# Designing a minibinder against a cupin family protein

A proline, the first of an adjacent pair near the end of the chain, marked the binding site on this quercetin dioxygenase-like cupin family protein from Actinomycetes. Around it lay leucines, more prolines and a glycine-rich loop.

Target sequence: MTPPSASQIRTPAITTPDTQQTVSFLGELYHLRVTGDETGGAFAVVETTGRRGHGSPMHVHRSASETFVVLEGELRVIVDGREHLAGAGSAAVLPAGRPHGFVVTSDSARYLTLHHGPAFADFLVEASAGPDRLGEIAARHGIDLVGPPPLP

Starting minibinder, 86 residues: GLSEEEKELATINLVIFKALKKPEYKIEFAKILLDYYKDNLKELADIFVEIIGELEDIAKESKNEELVEEVKKLINEIKKESIKNN

Folding the sequences together gives this model.
């Protein structure tokens, strides 16, 4: 299925926290601020809060790029085998196909991610309900787990 | 001793460990976890029993003799470090 273009999504949408889903997954709170319902499947925007030591395994999105912006705190981000410290105001563009992962290194961190397509938001909802099947669920949503998470 | 938050993180790491599909990723992560938690293995005994079980499955299923020997050495190292923490 071809994702809709921006010119095909012409209905404005405003959402508020009372209509948004929040999920707890791998020790982090994910606020699904914008989902495919608002964008016709074009992208999602997720706000994440995590404590020191929380993060992701090293992973690859096969067909979806990701952009994040750190709002508070500090993450250590690994992209293509190189480490970067990302404090408040830092942003990263993570193209599809590039291995990456991260870990919160401050006491806590809050950050936004924009994910092309609906898959990551859908993945979060499904994986939060069945974490024992994390690898299977990730694979069905185009996410390959390719190494251990960084540790703080 | 480990805080409840630190124990929660260890449980999360076990979930991630099990989700890694390739044996080489599991072996790498097991080494990292052993080093990271070496002073607290007693408190995390249930987690490391599960890690050992997954490593034993790798050794049983693999046709690569060098990999099997590496995994057996790692299992023994985990058990040895667990005794040191008594």
């Amino acid at each position: 299925m071809t994702p809709p273009s921006a010119s095909q999504i012409r209905t404005p949408a405003i959402t508020t926290p009372d209509t948004q889903q929040t999920v707890s997954f791998l020790g982090e709170l994910y606020h699904l601020r914008v989902t495919g319902d608002e964008t016709g499947g074009a992208f999602a925007v997720v706000e994440t809060t995590g404590r020191r030591g929380h993060g992701s395994p090293m992973h690859v999105h096969r067909s979806a790029s990701e952009t994040f912006v750190v709002l508070e705190g500090e993450l250590r981000v690994i992209v293509d085998g190189r480490e970067h410290l990302a404090g408040a105001g830092s942003a990263a563009v993570l193209p599809a196909g590039r291995p990456h992962g991260f870990v919160v290194t401050s006491d806590s961190a809050r950050y936004l991610t924009l994910h092309h397509g609906p898959a990551f938001a859908d993945f979060l909802v499904e994986a939060s309900a069945g974490p024992d099947r994390l690898g299977e669920i990730a694979a069905r949503h185009g996410i390959d787990l390719v190494g251990p998470p960084p540790l703080p | 001793g480990l805080s409840e938050e630190e124990k929660e993180l260890a449980t999360i790491n076990l979930v991630i460990f099990k989700a890694l599909k390739k044996p080489e990723y599991k072996i790498e992560f097991a080494k990292i976890l052993l080093d990271y938690y070496k002073d607290n293995l007693k408190e995390l005994a249930d987690i490391f029993v599960e890690i050992i079980g997954e490593l034993e499955d790798i050794a049983k299923e693999s046709k690569n003799e060098e990999l099997v020997e590496e995994v057996k050495k790692l299992i023994n190292e985990i058990k040895k470090e667990s005794i040191k923490n008594n």

The binder's first helix lay across target L26, P57 and L134, the following loop met target L145, and the second helix covered target V146 to L151. All structures and binding effects here were computed, and none was tested by experiment.

## Mutant 1: I12F and F29V

Predicted binding after I12F and F29V was weaker. In helix 1, F12 kept target L26 and reached target P149, while in helix 2, V29 held target P148 but lost P149. Neither swap could be blamed alone, and both were dropped.

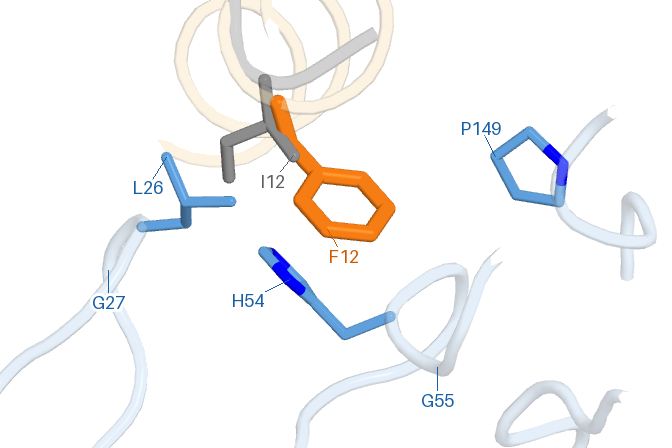
I12F, with the old side chain gray, the new one orange, and target L26, G27, H54, G55 and P149 blue. In every panel, a dashed line is a polar contact in that particular model; some don't hold up in repeat predictions, and the text doesn't count them.

## Mutant 2: L9N

Taken alone, L9N was predicted to bind about as tightly as the starting design. Asparagine gave up leucine's contact with target G53, and binder E8 lost its salt bridge to target R51. New contacts elsewhere, including binder V15 against target L134, may have compensated. The swap was not kept.

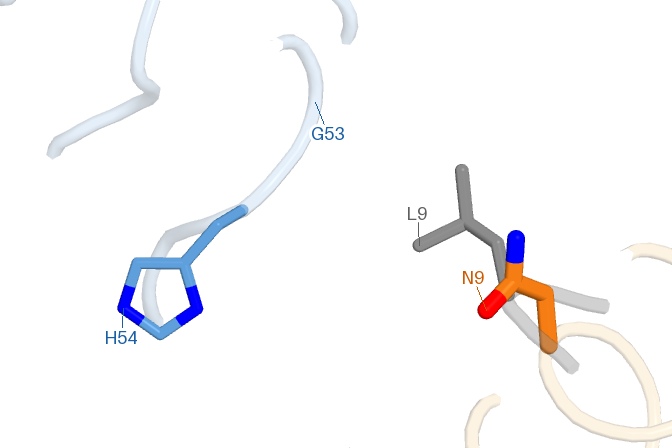
L9N beside target G53 and H54.

## Mutant 3: E5A

E5A left the design an equally good binder in the model. The helix 1 glutamate had formed a salt bridge with target R51, whereas alanine made no lasting contact, suggesting that this charge pair added little. E5 stayed.

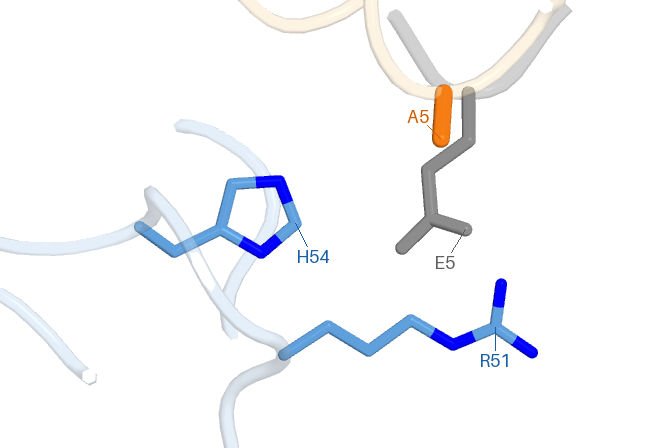
E5A beside target R51 and H54.

## Mutant 4: F29Q

With F29Q, the binder ranked below the best design so far in predicted binding. Glutamine still touched target P148 but no longer P149. Its polar amide was probably a poor partner for nonpolar proline rings, and the swap was dropped.

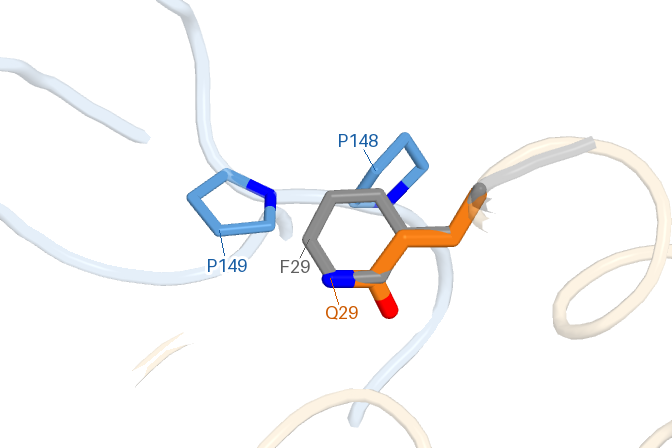
F29Q beside target P148 and P149.

## Mutant 5: I12V and Y36F

With I12V and Y36F, the binder was expected to bind much as before. The smaller V12 still reached target L26, and F36 in helix 2 added target P152 to its contact with L151. Both positions kept a nonpolar surface against a leucine, and neither swap was carried forward.

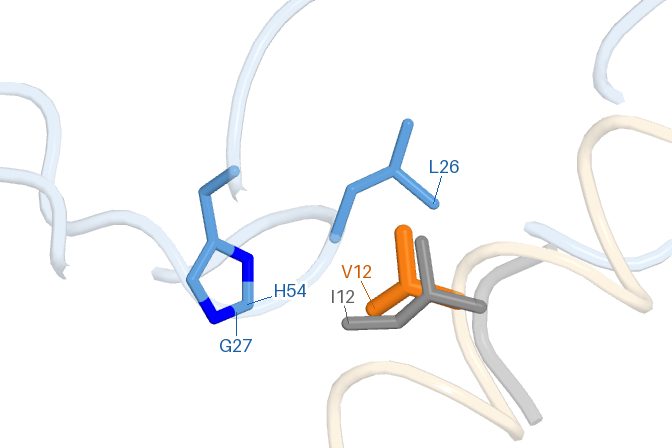
I12V beside target L26, G27 and H54.

## Mutant 6: L20N

L20N produced looser predicted binding than the best design so far. The leucine, in the loop between the helices, had rested against target L145 and G147. With asparagine, the binder could not be placed reliably on the target, perhaps because this strand needed a hydrophobic partner. L20 stayed.

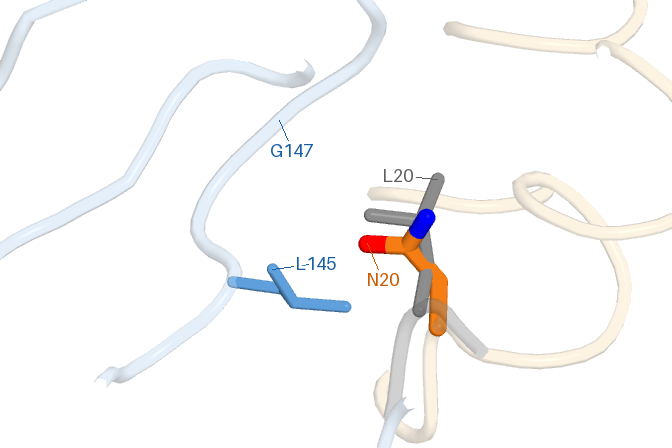
L20N with target L145 and G147.

## Mutant 7: E5D and I16V

Computed binding after E5D and I16V was about the same. D5 preserved the salt bridge to target R51. Further along helix 1, V16 held target P57 and P149 but fell short of L26, and binder I32 lost target P148. The pair was not kept.

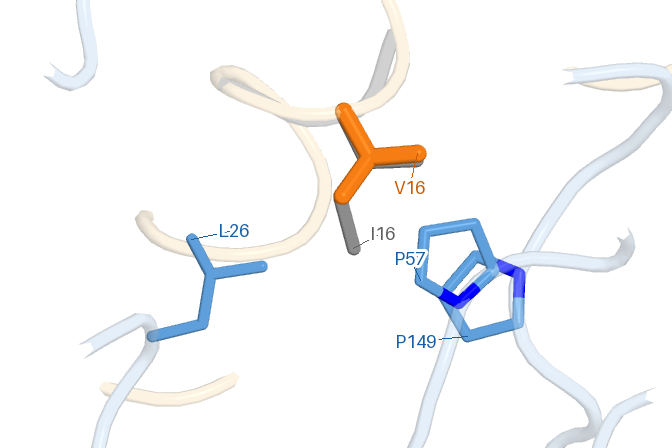
I16V beside target L26, P57 and P149.

## Mutant 8: A19V

On its own, A19V was predicted to bind less tightly than the best design so far. Both side chains met target L134 from the end of helix 1, and binder L20 and Y36 even gained contacts, so the contacts did not explain the loss. The branched valine may have crowded the site, and it was dropped.

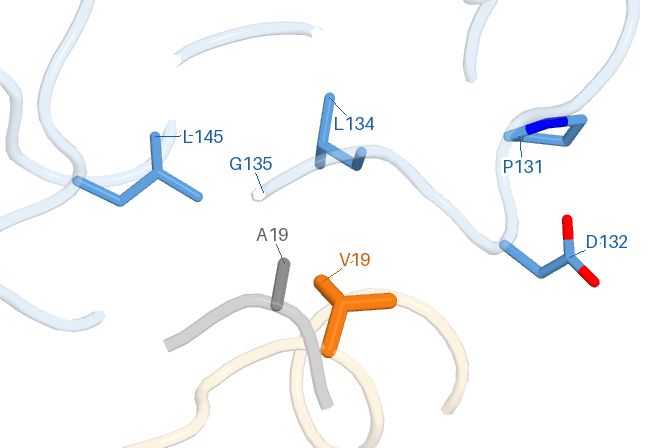
A19V among target P131, D132, L134, G135 and L145.

## Mutant 9: I32Y

I32Y left the design an equally good binder by prediction. In helix 2, isoleucine had spanned target P148 and L151, while tyrosine touched only L151. The larger side chain brought no apparent benefit and was not kept.

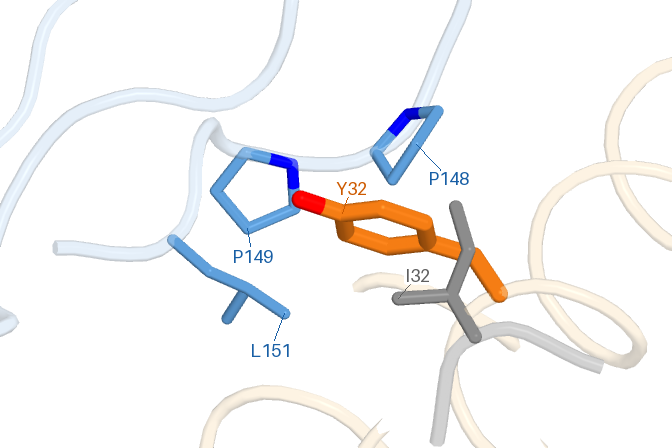
I32Y beside target P148, P149 and L151.

## Mutant 10: N13W

With N13W, the binder ranked alongside the best design so far in modelled binding. The helix 1 asparagine had only grazed target P149 and L151, whereas tryptophan leaned on target L151 and P152. Extra contact at this end of the target seemed to count for little, and the starting design remained the best.

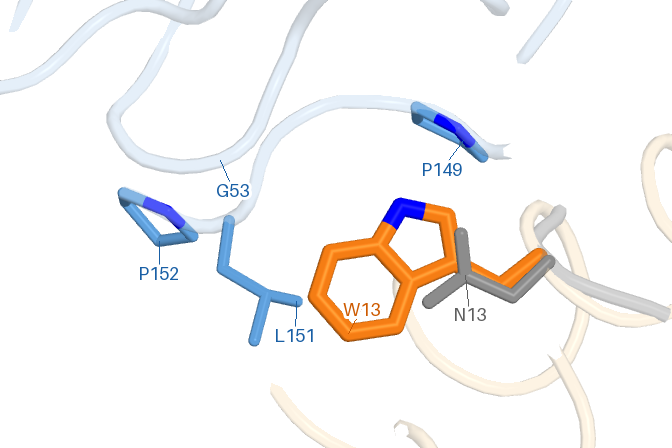
N13W near target G53, P149, L151 and P152.

## Mutant 11: F29M

With F29M, the binder was expected to bind more avidly. Methionine kept target P148 and lost P149, just as valine and glutamine had, so that loss could not account for the differing outcomes. A long, flexible, nonpolar chain may have let the helices settle better. Binder L9 gained target H54, and binder K21 met target D144 while nearing the like charge of target R62. Binder E28 lost target P148, and binder I32 lost target L151. F29M was carried forward.

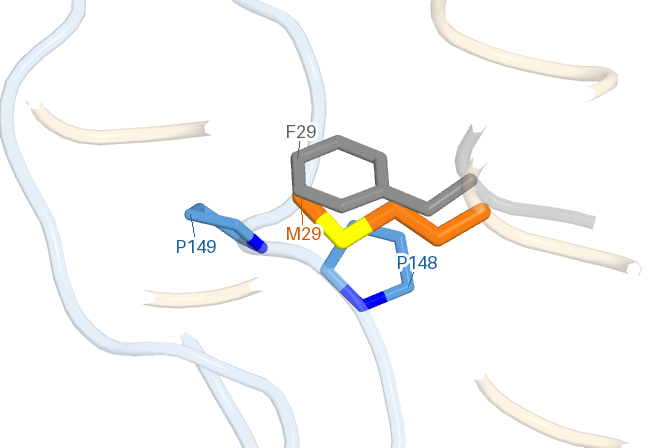
F29M beside target P148 and P149.

## Mutant 12: L20F

L20F produced looser predicted binding than the best design so far, now the F29M mutant. The ring kept target L145 and G147 and added P148, and binder Y25 gained a hydrogen bond to the backbone of target V146. However, binder L9 lost target H54 and binder K21 lost target D144. The extra bulk may have shifted the binder, and the swap was dropped.

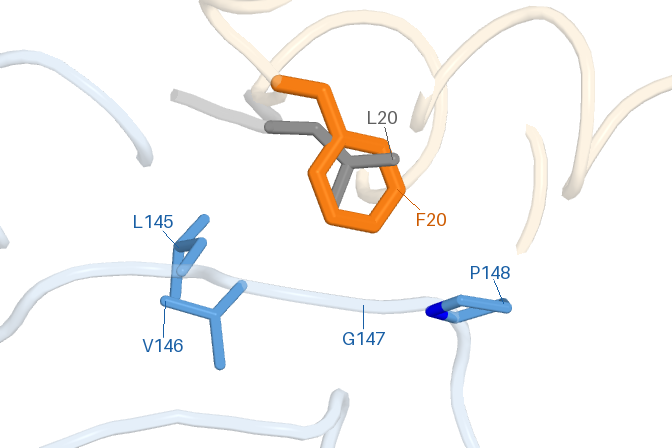
L20F beside target L145, V146, G147 and P148.

## Mutant 13: I16Y

I16Y made the design a stronger binder in the model. Tyrosine retained target L26, P57 and P149, extended to L134, and formed a hydrogen bond with the backbone of target G55. Its ring probably filled a hydrophobic hollow while its hydroxyl found backbone left accessible by the glycine. Although binder K21 lost its salt bridge to target D144, it also moved clear of target R62. I16Y was kept with F29M.

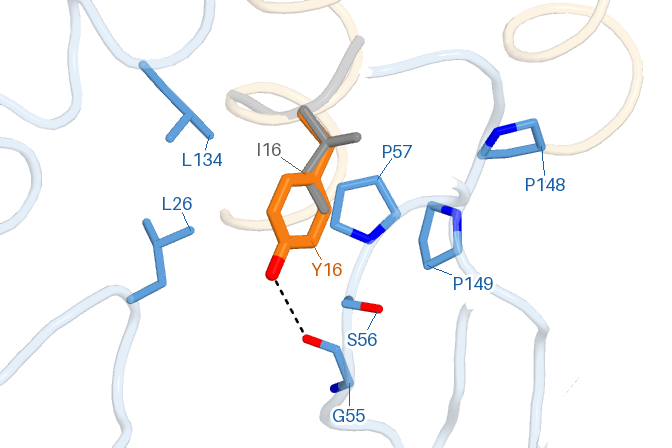
I16Y among target L26, G55, P57, L134 and P149.

## Mutant 14: K21W

Predicted binding after K21W was weaker. The loop lysine had lain against target G135. Tryptophan lost that contact, and its backbone formed a hydrogen bond with the backbone of target L145. The large ring found no steady partner, which may explain the cost. K21 stayed.

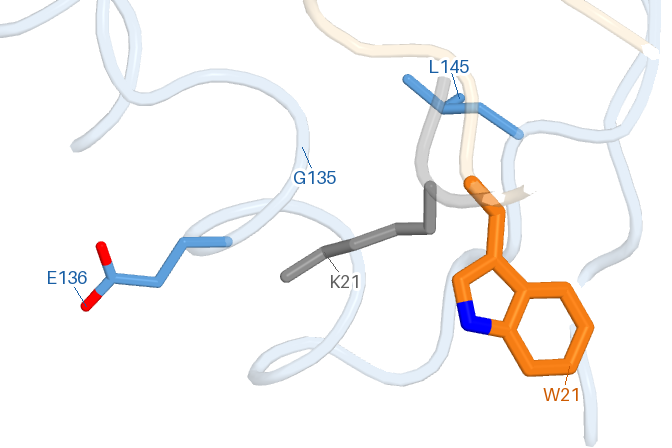
K21W near target G135, E136 and L145.

## Mutant 15: E28I and I32F

Taken together, E28I and I32F were predicted to give tighter binding than the best design so far. In helix 2, E28 had lacked a steady contact, whereas I28 settled against target P148. F32 covered target P148, P149 and L151, where isoleucine had reached only P148. A broader nonpolar face likely suited the prolines, though neither swap was tested alone. Both were carried forward.

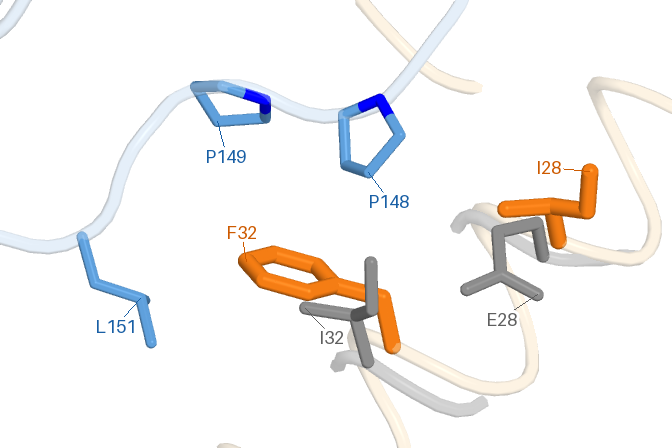
I32F and E28I beside target P148, P149 and L151.

## Mutant 16: Y16F

Y16F left the design a weaker binder by prediction. Phenylalanine kept the ring's contacts and added target S56, but could not hydrogen-bond to target G55. Binder F32 also lost target P149, while binder E5 regained its salt bridge to target R51. Since only the hydroxyl was removed, its hydrogen bond probably mattered. Y16 stayed.

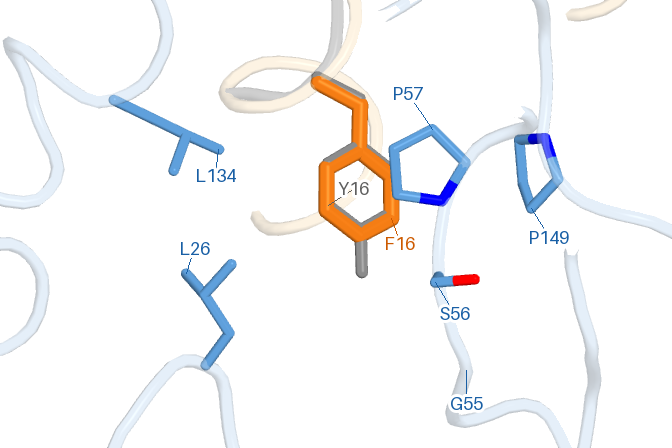
Y16F among target L26, G55, S56, P57, L134 and P149.

## Mutant 17: Y16V and Y25W

With Y16V and Y25W, the binder ranked far below the best design so far in predicted binding, and no reliable bound arrangement emerged. Valine lacked the ring and hydroxyl that had engaged target L134 and G55, while tryptophan enlarged a helix 2 residue that had rested on target V146. Their separate effects were unknown, and both were dropped.

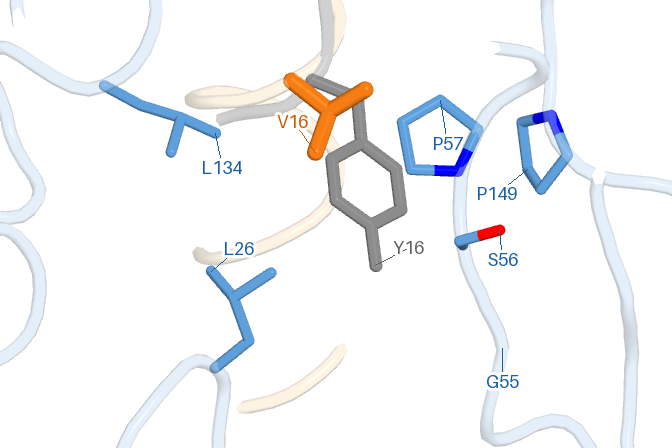
Y16V with target L26, G55, S56, P57, L134 and P149.

## The final design

Mutant 15 was the best overall. It carried I16Y, E28I, F29M and I32F, had a confidently modelled interface, and ranked far above the start in predicted binding.

Final sequence: GLSEEEKELATINLVYFKALKKPEYKIIMAKFLLDYYKDNLKELADIFVEIIGELEDIAKESKNEELVEEVKKLINEIKKESIKNN

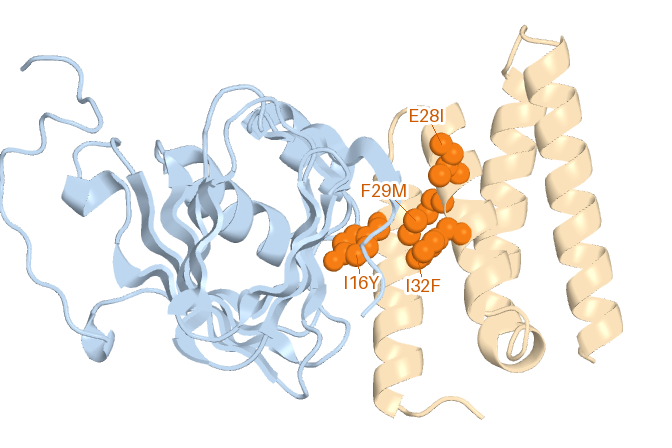
The final complex, with the target pale blue, the binder pale orange and the side chains changed from the start as orange spheres.

## What this target wanted from a binder

The predictions favored tyrosine at binder position 16, with its ring among target L26, P57, L134 and P149 and its hydroxyl at the backbone of target G55. They also favored a nonpolar helix face over target P148, P149 and L151, supplied by binder M29 and the I28 and F32 pair. Binder L9, I12, V15, Y25 and Y36 completed the hydrophobic surface.

Near the binder's loop, the predictions preferred a small alanine at 19, leucine over asparagine or phenylalanine at 20, and lysine over tryptophan at 21. A salt bridge from binder position 5 or a large ring at 13 made little difference. The changes to avoid, by these predictions, were polar amides at binder positions 20 and 29, extra bulk at 19 to 21, and loss of the hydroxyl at 16.